Client: The target is a transcriptional regulator from Burkholderiales.

Target sequence: MKLHTYLSQERGRAAMLARALRVKPPTISEWRRGVKRVPITQCLPIERATGGEVTRADLRDDWRTVWPDYKQKPSKRK

Starting nanobody, numbered sequentially: QVQLQESGGGLVQPGGSLRLSCAASGRTLRIAGASWFRQAPGKEREFVAVAVFSIGLTFYADSVQGRFTVSRDDAKNTVYLQMNSLKPEDTAVYYCAIDFERGGSYEADYWGQGTQVTVSS

Structure prediction before any mutation:
Amino acid sequence: MKLHTYLSQERGRAAMLARALRVKPPTISEWRRGVKRVPITQCLPIERATGGEVTRADLRDDWRTVWPDYKQKPSKRK
Amino acid sequence: QVQLQESGGGLVQPGGSLRLSCAASGRTLRIAGASWFRQAPGKEREFVAVAVFSIGLTFYADSVQGRFTVSRDDAKNTVYLQMNSLKPEDTAVYYCAIDFERGGSYEADYWGQGTQVTVSS
């Protein structure tokens, strides 16, 4: 599912993700709003921290170029 | 403009070791994270490793787990890929992708130009 959708499903998810990644809450806000693209190196950490609910394919539209070896499964919650 | 160059590639025998470097030039930028990829001739680029240095988080492709290690030298603004127990299937051009952090913001998606690693007896 998209990062915005994931963060909207339960209270405290943005704070949990910020703590897990040791990034500031404004950074999470910028990513969820699409103001800044999620860095290549943060995609797998976010995917893991969300238990696979937000994948690298959900985080970047160029994921096929960055990880051509990645086999995406369609999100059922979108 | 920041530019990255990988180095440390070469010819090595199976079972050998190499350490690749990915050096960045740029004032006041800190390396926040790095990812390594590789591409063998006629194949798709594949993920090798990623590290987020601020939290000590690393992930490795199954094919290199336990043999490769990503690290950073803060003083040199350089990322390393230590490759041990090299196999012929590790033969590829290796690329680094770097994300920099500046004042809590990320300046991301800088790519190197590649360094050749050849594992052959």
């Amino acid at each position: 599912m998209k990062l915005h959708t994931y963060l909207s499903q339960e209270r405290g998810r943005a704070a949990m993700l910020a703590r897990a990644l040791r990034v500031k809450p404004p950074t999470i806000s910028e990513w969820r709003r699409g103001v800044k693209r999620v860095p290549i190196t943060q995609c797998l950490p976010i995917e893991r921290a969300t238990g696979g609910e937000v994948t690298r394919a959900d985080l970047r539209d160029d994921w096929r170029t960055v990880w051509p070896d990645y086999k995406q499964k369609p999100s059922k919650r979108k | 403009q920041v530019q990255l160059q990988e180095s440390g590639g070469g010819l090595v025998q199976p079972g050998g070791s190499l350490r690749l470097s990915c050096a960045a030039s740029g004032r006041t930028l800190r390396i926040a994270g790095a990812s390594w990829f590789r591409q063998a001739p006629g194949k798709e680029r594949e993920f090798v490793a990623v590290a987020v240095f601020s939290i000590g988080l690393t992930f490795y492709a199954d094919s290199v787990q336990g043999r490769f290690t990503v690290s950073r030298d803060d003083a040199k603004n350089t990322v390393y890929l230590q490759m041990n127990s090299l196999k012929p299937e590790d033969t590829a051009v290796y690329y680094c992708a770097i994300d920099f952090e500046r004042g809590g913001s990320y300046e991301a998606d800088y790519w190197g130009q590649g360094t050749q690693v050849t594992v052959s007896s």

Consultant: Everything said here about binding is inferred from predicted structures, with nothing measured.

Client: What does S35R do in the nanobody's CDR1?

Consultant: Predicted binding is much weaker. The small serine only grazes target I40 and T41, and with arginine the binder has no reliable placement. There is probably no room for a long, charged side chain, and the starting design remains the running best.

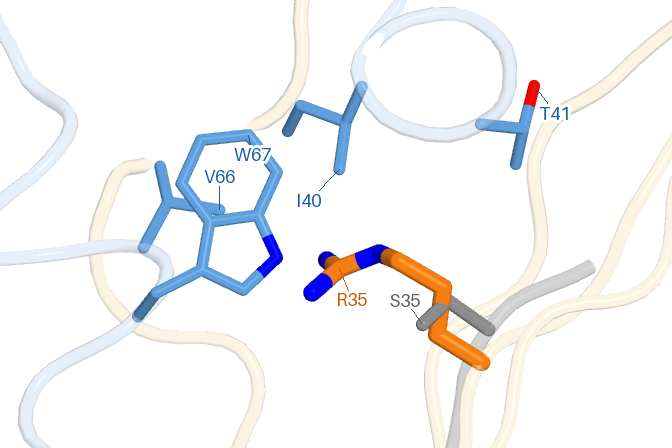
S35R is shown by target I40, T41, V66 and W67, with the old side chain gray, the new orange and target residues blue. Only one of the repeated predictions is pictured each time, with dashes for its possible hydrogen bonds; some don't hold up in repeat predictions, and the text doesn't count them.

Client: What about G33A in CDR1 with V50L in CDR2?

Consultant: The modelled interface deteriorates. A33 rests against target T41, and L50 adds target P45 to valine's contacts with T41 and L44, but binder F47 loses target W67. The extra bulk may shift the fit, though neither mutation can be blamed individually.

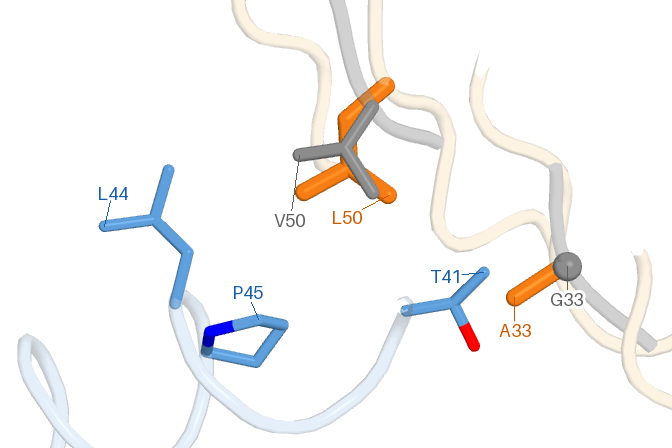
G33A and V50L appear with target T41, L44 and P45.

Client: And F59R in CDR2?

Consultant: This variant is predicted to bind more weakly. Phenylalanine lies against target L44, P45 and R48. Arginine keeps L44 but brings a positive charge near R48, which suggests repulsion. Binder F47 also loses its contact with L44.

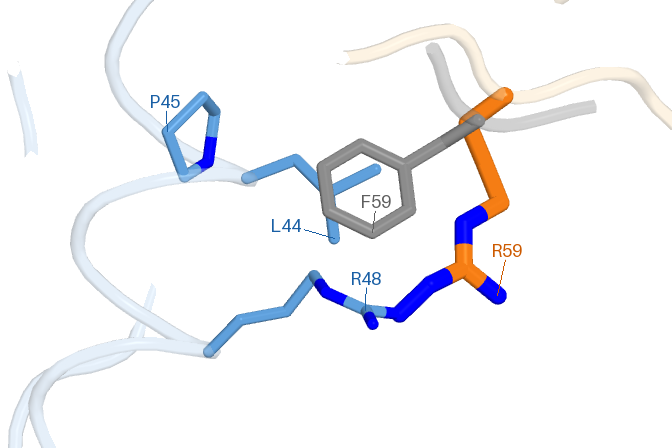
F59R is drawn beside target L44, P45 and R48.

Client: How does S105E in CDR3 fare?

Consultant: Predicted binding is about the same. Serine just brushes target K36, while glutamate forms a salt bridge with it but also approaches the negative target E30. Attraction and repulsion may cancel, and the variant is set aside.

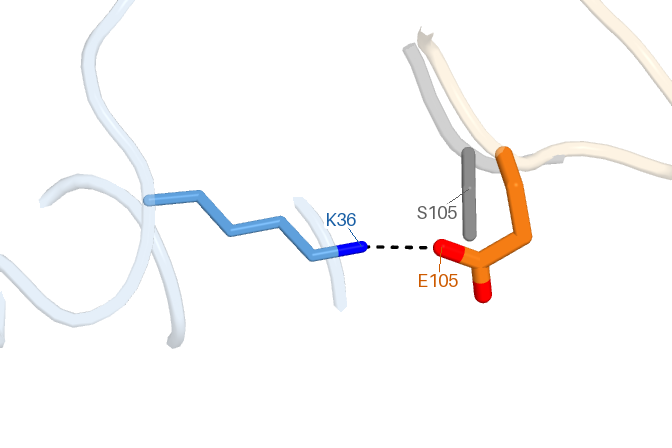
S105E is shown with target K36.

Client: What happens with A97D and D99V in CDR3?

Consultant: The pair is predicted to destabilize the complex. A97 lightly touches target I40 and T41, while D99 sits against target P39 and hydrogen-bonds to T41. The variant's placement is uncertain. Burying a charge at 97 or losing the bond at 99 could be responsible.

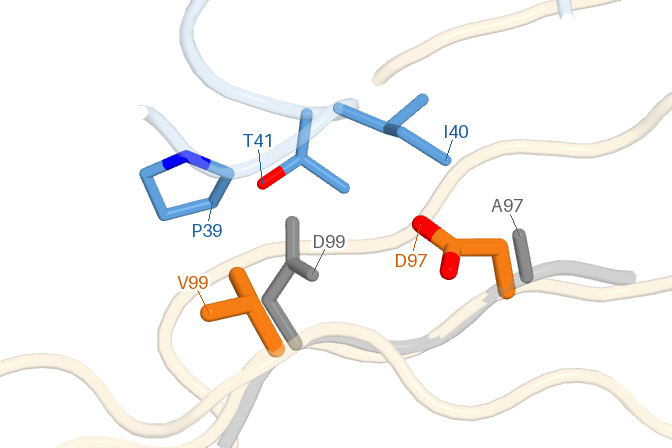
A97D and D99V appear beside target P39, I40 and T41.

Client: And V52I in CDR2?

Consultant: The modelled interface is no better or worse. Valine skims target T41, Q42 and P45, and the longer isoleucine settles against T41 and P45. That closer contact brings no evident benefit, so valine stays.

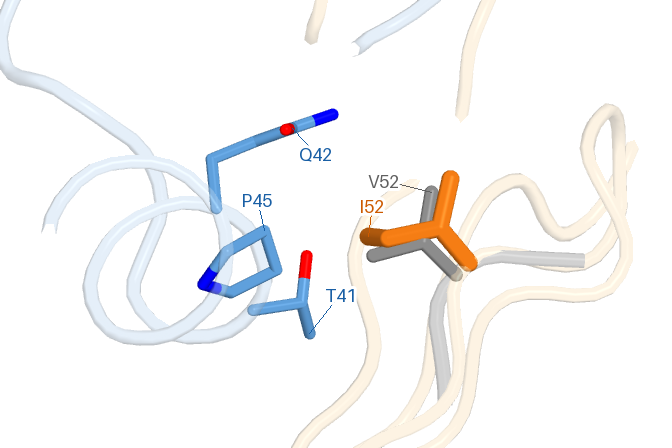
V52I is drawn with target T41, Q42 and P45.

Client: What about S54P in the same loop?

Consultant: Predicted binding hardly changes. Serine grazes target L21 and R22, and proline grazes only R22, so this position seems to contribute little. Serine is retained.

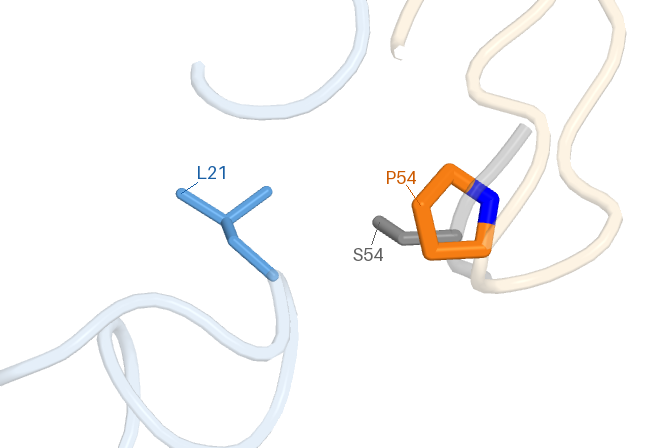
S54P is shown near target L21.

Client: What if V52I is combined with F59Q?

Consultant: The complex is predicted to be about as stable, and neither mutation is kept. I52 again meets target T41 and P45, while Q59 holds target L44 and R48 but gives up P45. Since neutral glutamine is tolerated here, arginine's charge looks the likelier reason for its penalty.

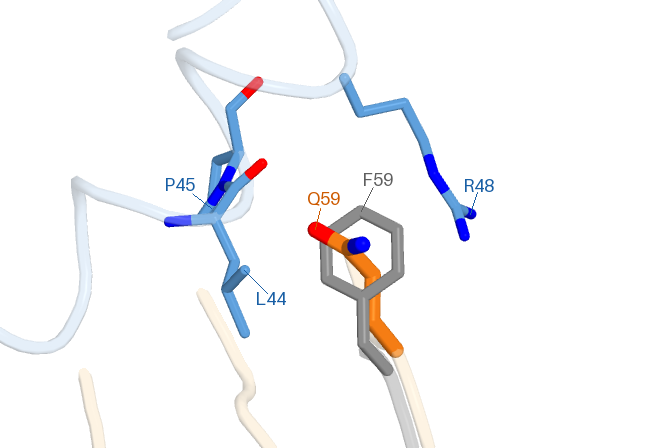
F59Q appears with target L44, P45 and R48.

Client: How do D99R and D109Y in CDR3 do?

Consultant: They are predicted to destabilize the complex severely. In the running best, D109 forms salt bridges with target R37 and R60 and hydrogen-bonds to the backbone of target I40, while D99 bonds to target T41. The variant finds no dependable binding position, plausibly because it removes both acids and adds a positive charge near those arginines.

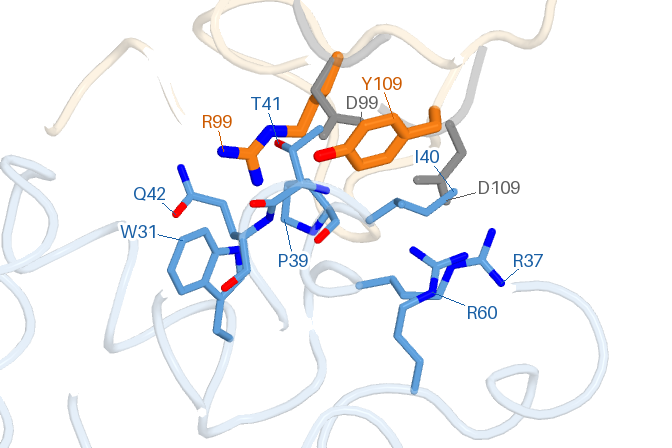
D99R and D109Y are laid onto the earlier design's pose, by target W31, R37, P39, I40, T41, Q42 and R60.

Client: And D99Y alone?

Consultant: Predicted binding is weaker. Tyrosine still touches target P39 and T41 and reaches Q42, but the hydrogen bond to T41 disappears. Binder A108 also loses target P39, and binder D109 its salt bridge to target R37, so the ring may displace the loop.

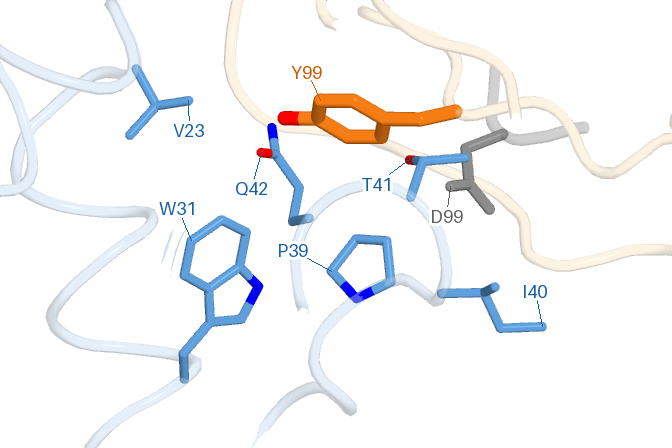
D99Y is drawn among target V23, W31, P39, I40, T41 and Q42.

Client: What does I55F do in CDR2?

Consultant: It leaves predicted binding essentially level. The ring trades target L21 for A20 while keeping R22, and binder E44 gains a salt bridge to target K71. These changes bring no net advantage, so the starting design is still the running best.

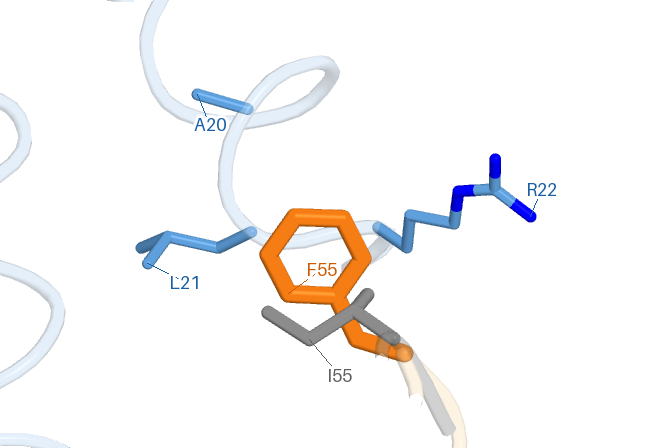
I55F is shown with target A20, L21 and R22.

Client: What about F59I?

Consultant: This variant is predicted to bind more tightly and becomes the running best. Isoleucine keeps target L44 but drops the ring's contacts with P45 and R48, so the contacts alone don't explain the gain. A compact hydrophobic side chain may simply sit more comfortably here.

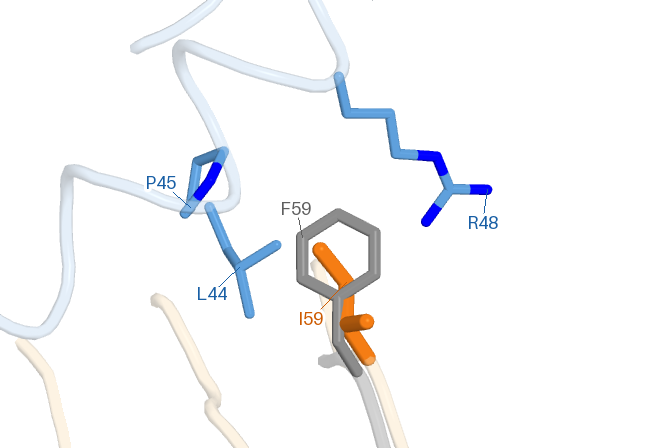
F59I appears beside target L44, P45 and R48.

Client: On that background, what do L57F in CDR2 and S105E do?

Consultant: The modelled interface improves, and both are carried forward. Leucine touches only target P45, whereas F57 spans L44, P45 and R48, and binder V52 now meets target T41. E105 brushes target K36, where serine has no consistent contact on this background. The ring seems the likelier contributor, since S105E alone is neutral on the starting design, but no variant isolates L57F.

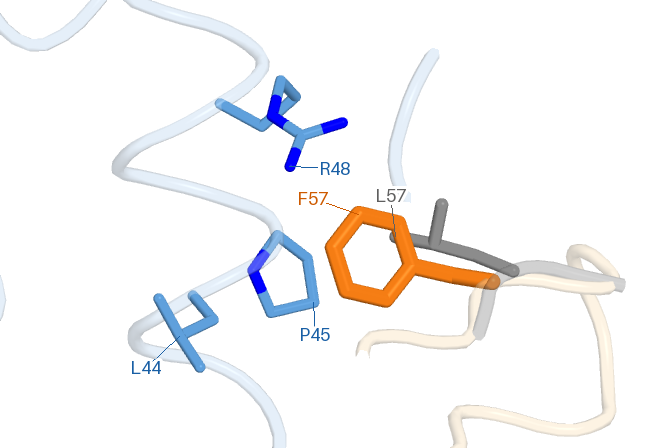
L57F is drawn with target L44, P45 and R48.

Client: And Y106F in CDR3?

Consultant: Predicted binding is stronger, making this the running best. Tyrosine lies against target V23, T27 and P39 and hydrogen-bonds to Q42. Phenylalanine gives up that bond but contacts all of these residues plus target W31, and binder D99 gains a hydrogen bond to the backbone of target I40. This largely nonpolar patch may seat the ring better without its hydroxyl.

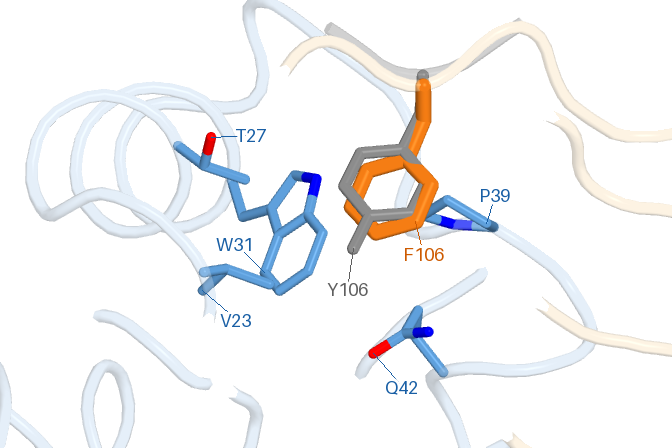
Y106F is shown among target V23, T27, W31, P39 and Q42.

Client: What happens with D99I and D109Y?

Consultant: The variant is predicted to bind far more weakly. Its side chains cannot reproduce D99's hydrogen bonding at target I40 and T41 or D109's salt bridges to target R37 and R60, and no reliable arrangement emerges. Both variants containing D109Y fare very poorly, but each also changes D99, so its own share is unknown.

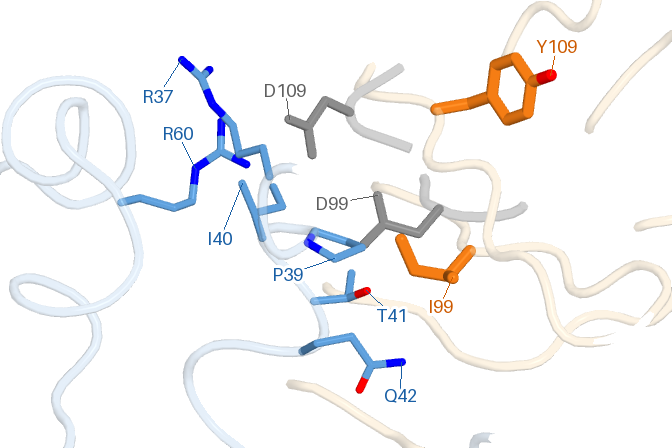
D99I and D109Y appear with target R37, P39, I40, T41, Q42 and R60.

Client: How about R102E in CDR3?

Consultant: Predicted stability is practically unchanged, and arginine stays. Neither side chain makes lasting contact with the target, which probably explains why reversing the charge is tolerated. Binder E46 and E105 come near the like-charged target D69 and E30, respectively, at no apparent cost.

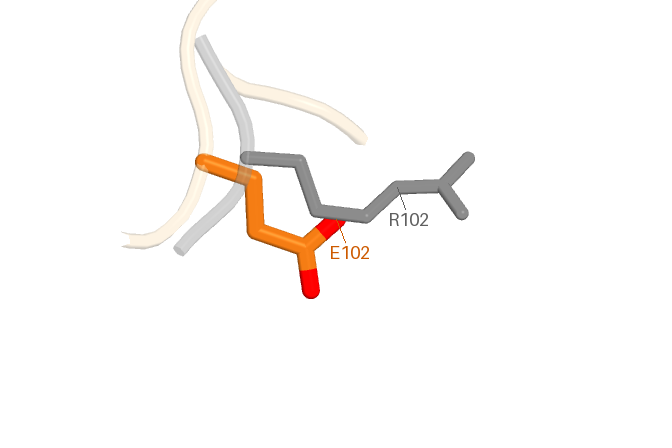
R102E is shown with no target residue close enough to draw.

Client: And A97L?

Consultant: The modelled interface deteriorates. Leucine presses on target I40, which alanine only grazes, but binder F37 loses its contact with I40. Binder R45 and D99 also lose hydrogen bonds to the backbone of target V66 and I40, respectively. The larger side chain probably wedges the surfaces apart.

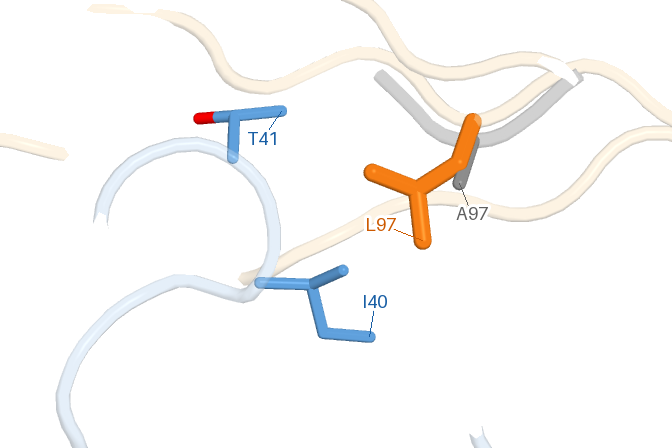
A97L is drawn beside target I40 and T41.

Client: Which design is best overall?

Consultant: The one carrying L57F, F59I, S105E and Y106F. It is predicted to bind much more tightly than the start, and its interface is modelled with confidence.

Final sequence: QVQLQESGGGLVQPGGSLRLSCAASGRTLRIAGASWFRQAPGKEREFVAVAVFSIGFTIYADSVQGRFTVSRDDAKNTVYLQMNSLKPEDTAVYYCAIDFERGGEFEADYWGQGTQVTVSS

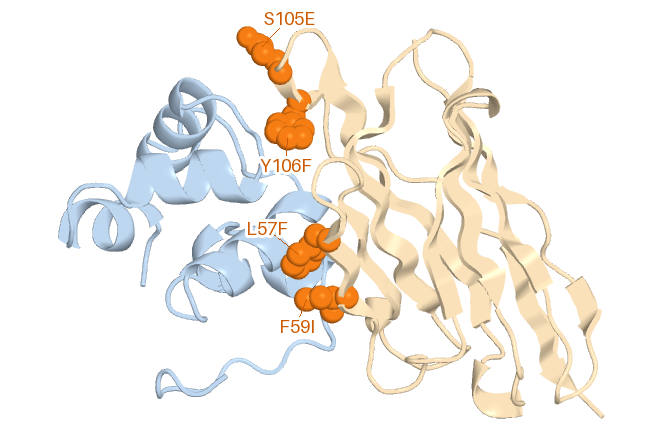
The final complex is shown with the target pale blue, the binder pale orange and the mutated side chains as orange spheres.

Client: What does this target want from a binder?

Consultant: The predictions favor aspartates at binder positions 99 and 109, the first hydrogen-bonding to target I40 and T41, the second pairing with target R37 and R60. Around them they favor hydrophobic side chains: phenylalanine at 106 against target V23, W31 and P39, isoleucine at 59 against target L44, and probably phenylalanine at 57 across target L44, P45 and R48. Binder E105 pairs with target K36 in the final model, though its own benefit is unproven.

The framework also carries the interface, although no variant tests it. Binder F37, F47 and W111 cover target I40, L44, V66 and W67, and binder R45 bonds to the target backbone at T65 and V66.

The predictions disfavor bulky or charged replacements at binder positions 35 and 97, positive charge at 59, enlarging 33 and 50 together, and replacing D99, alone or with D109. An added contact seems to be a poor trade when it costs established ones nearby.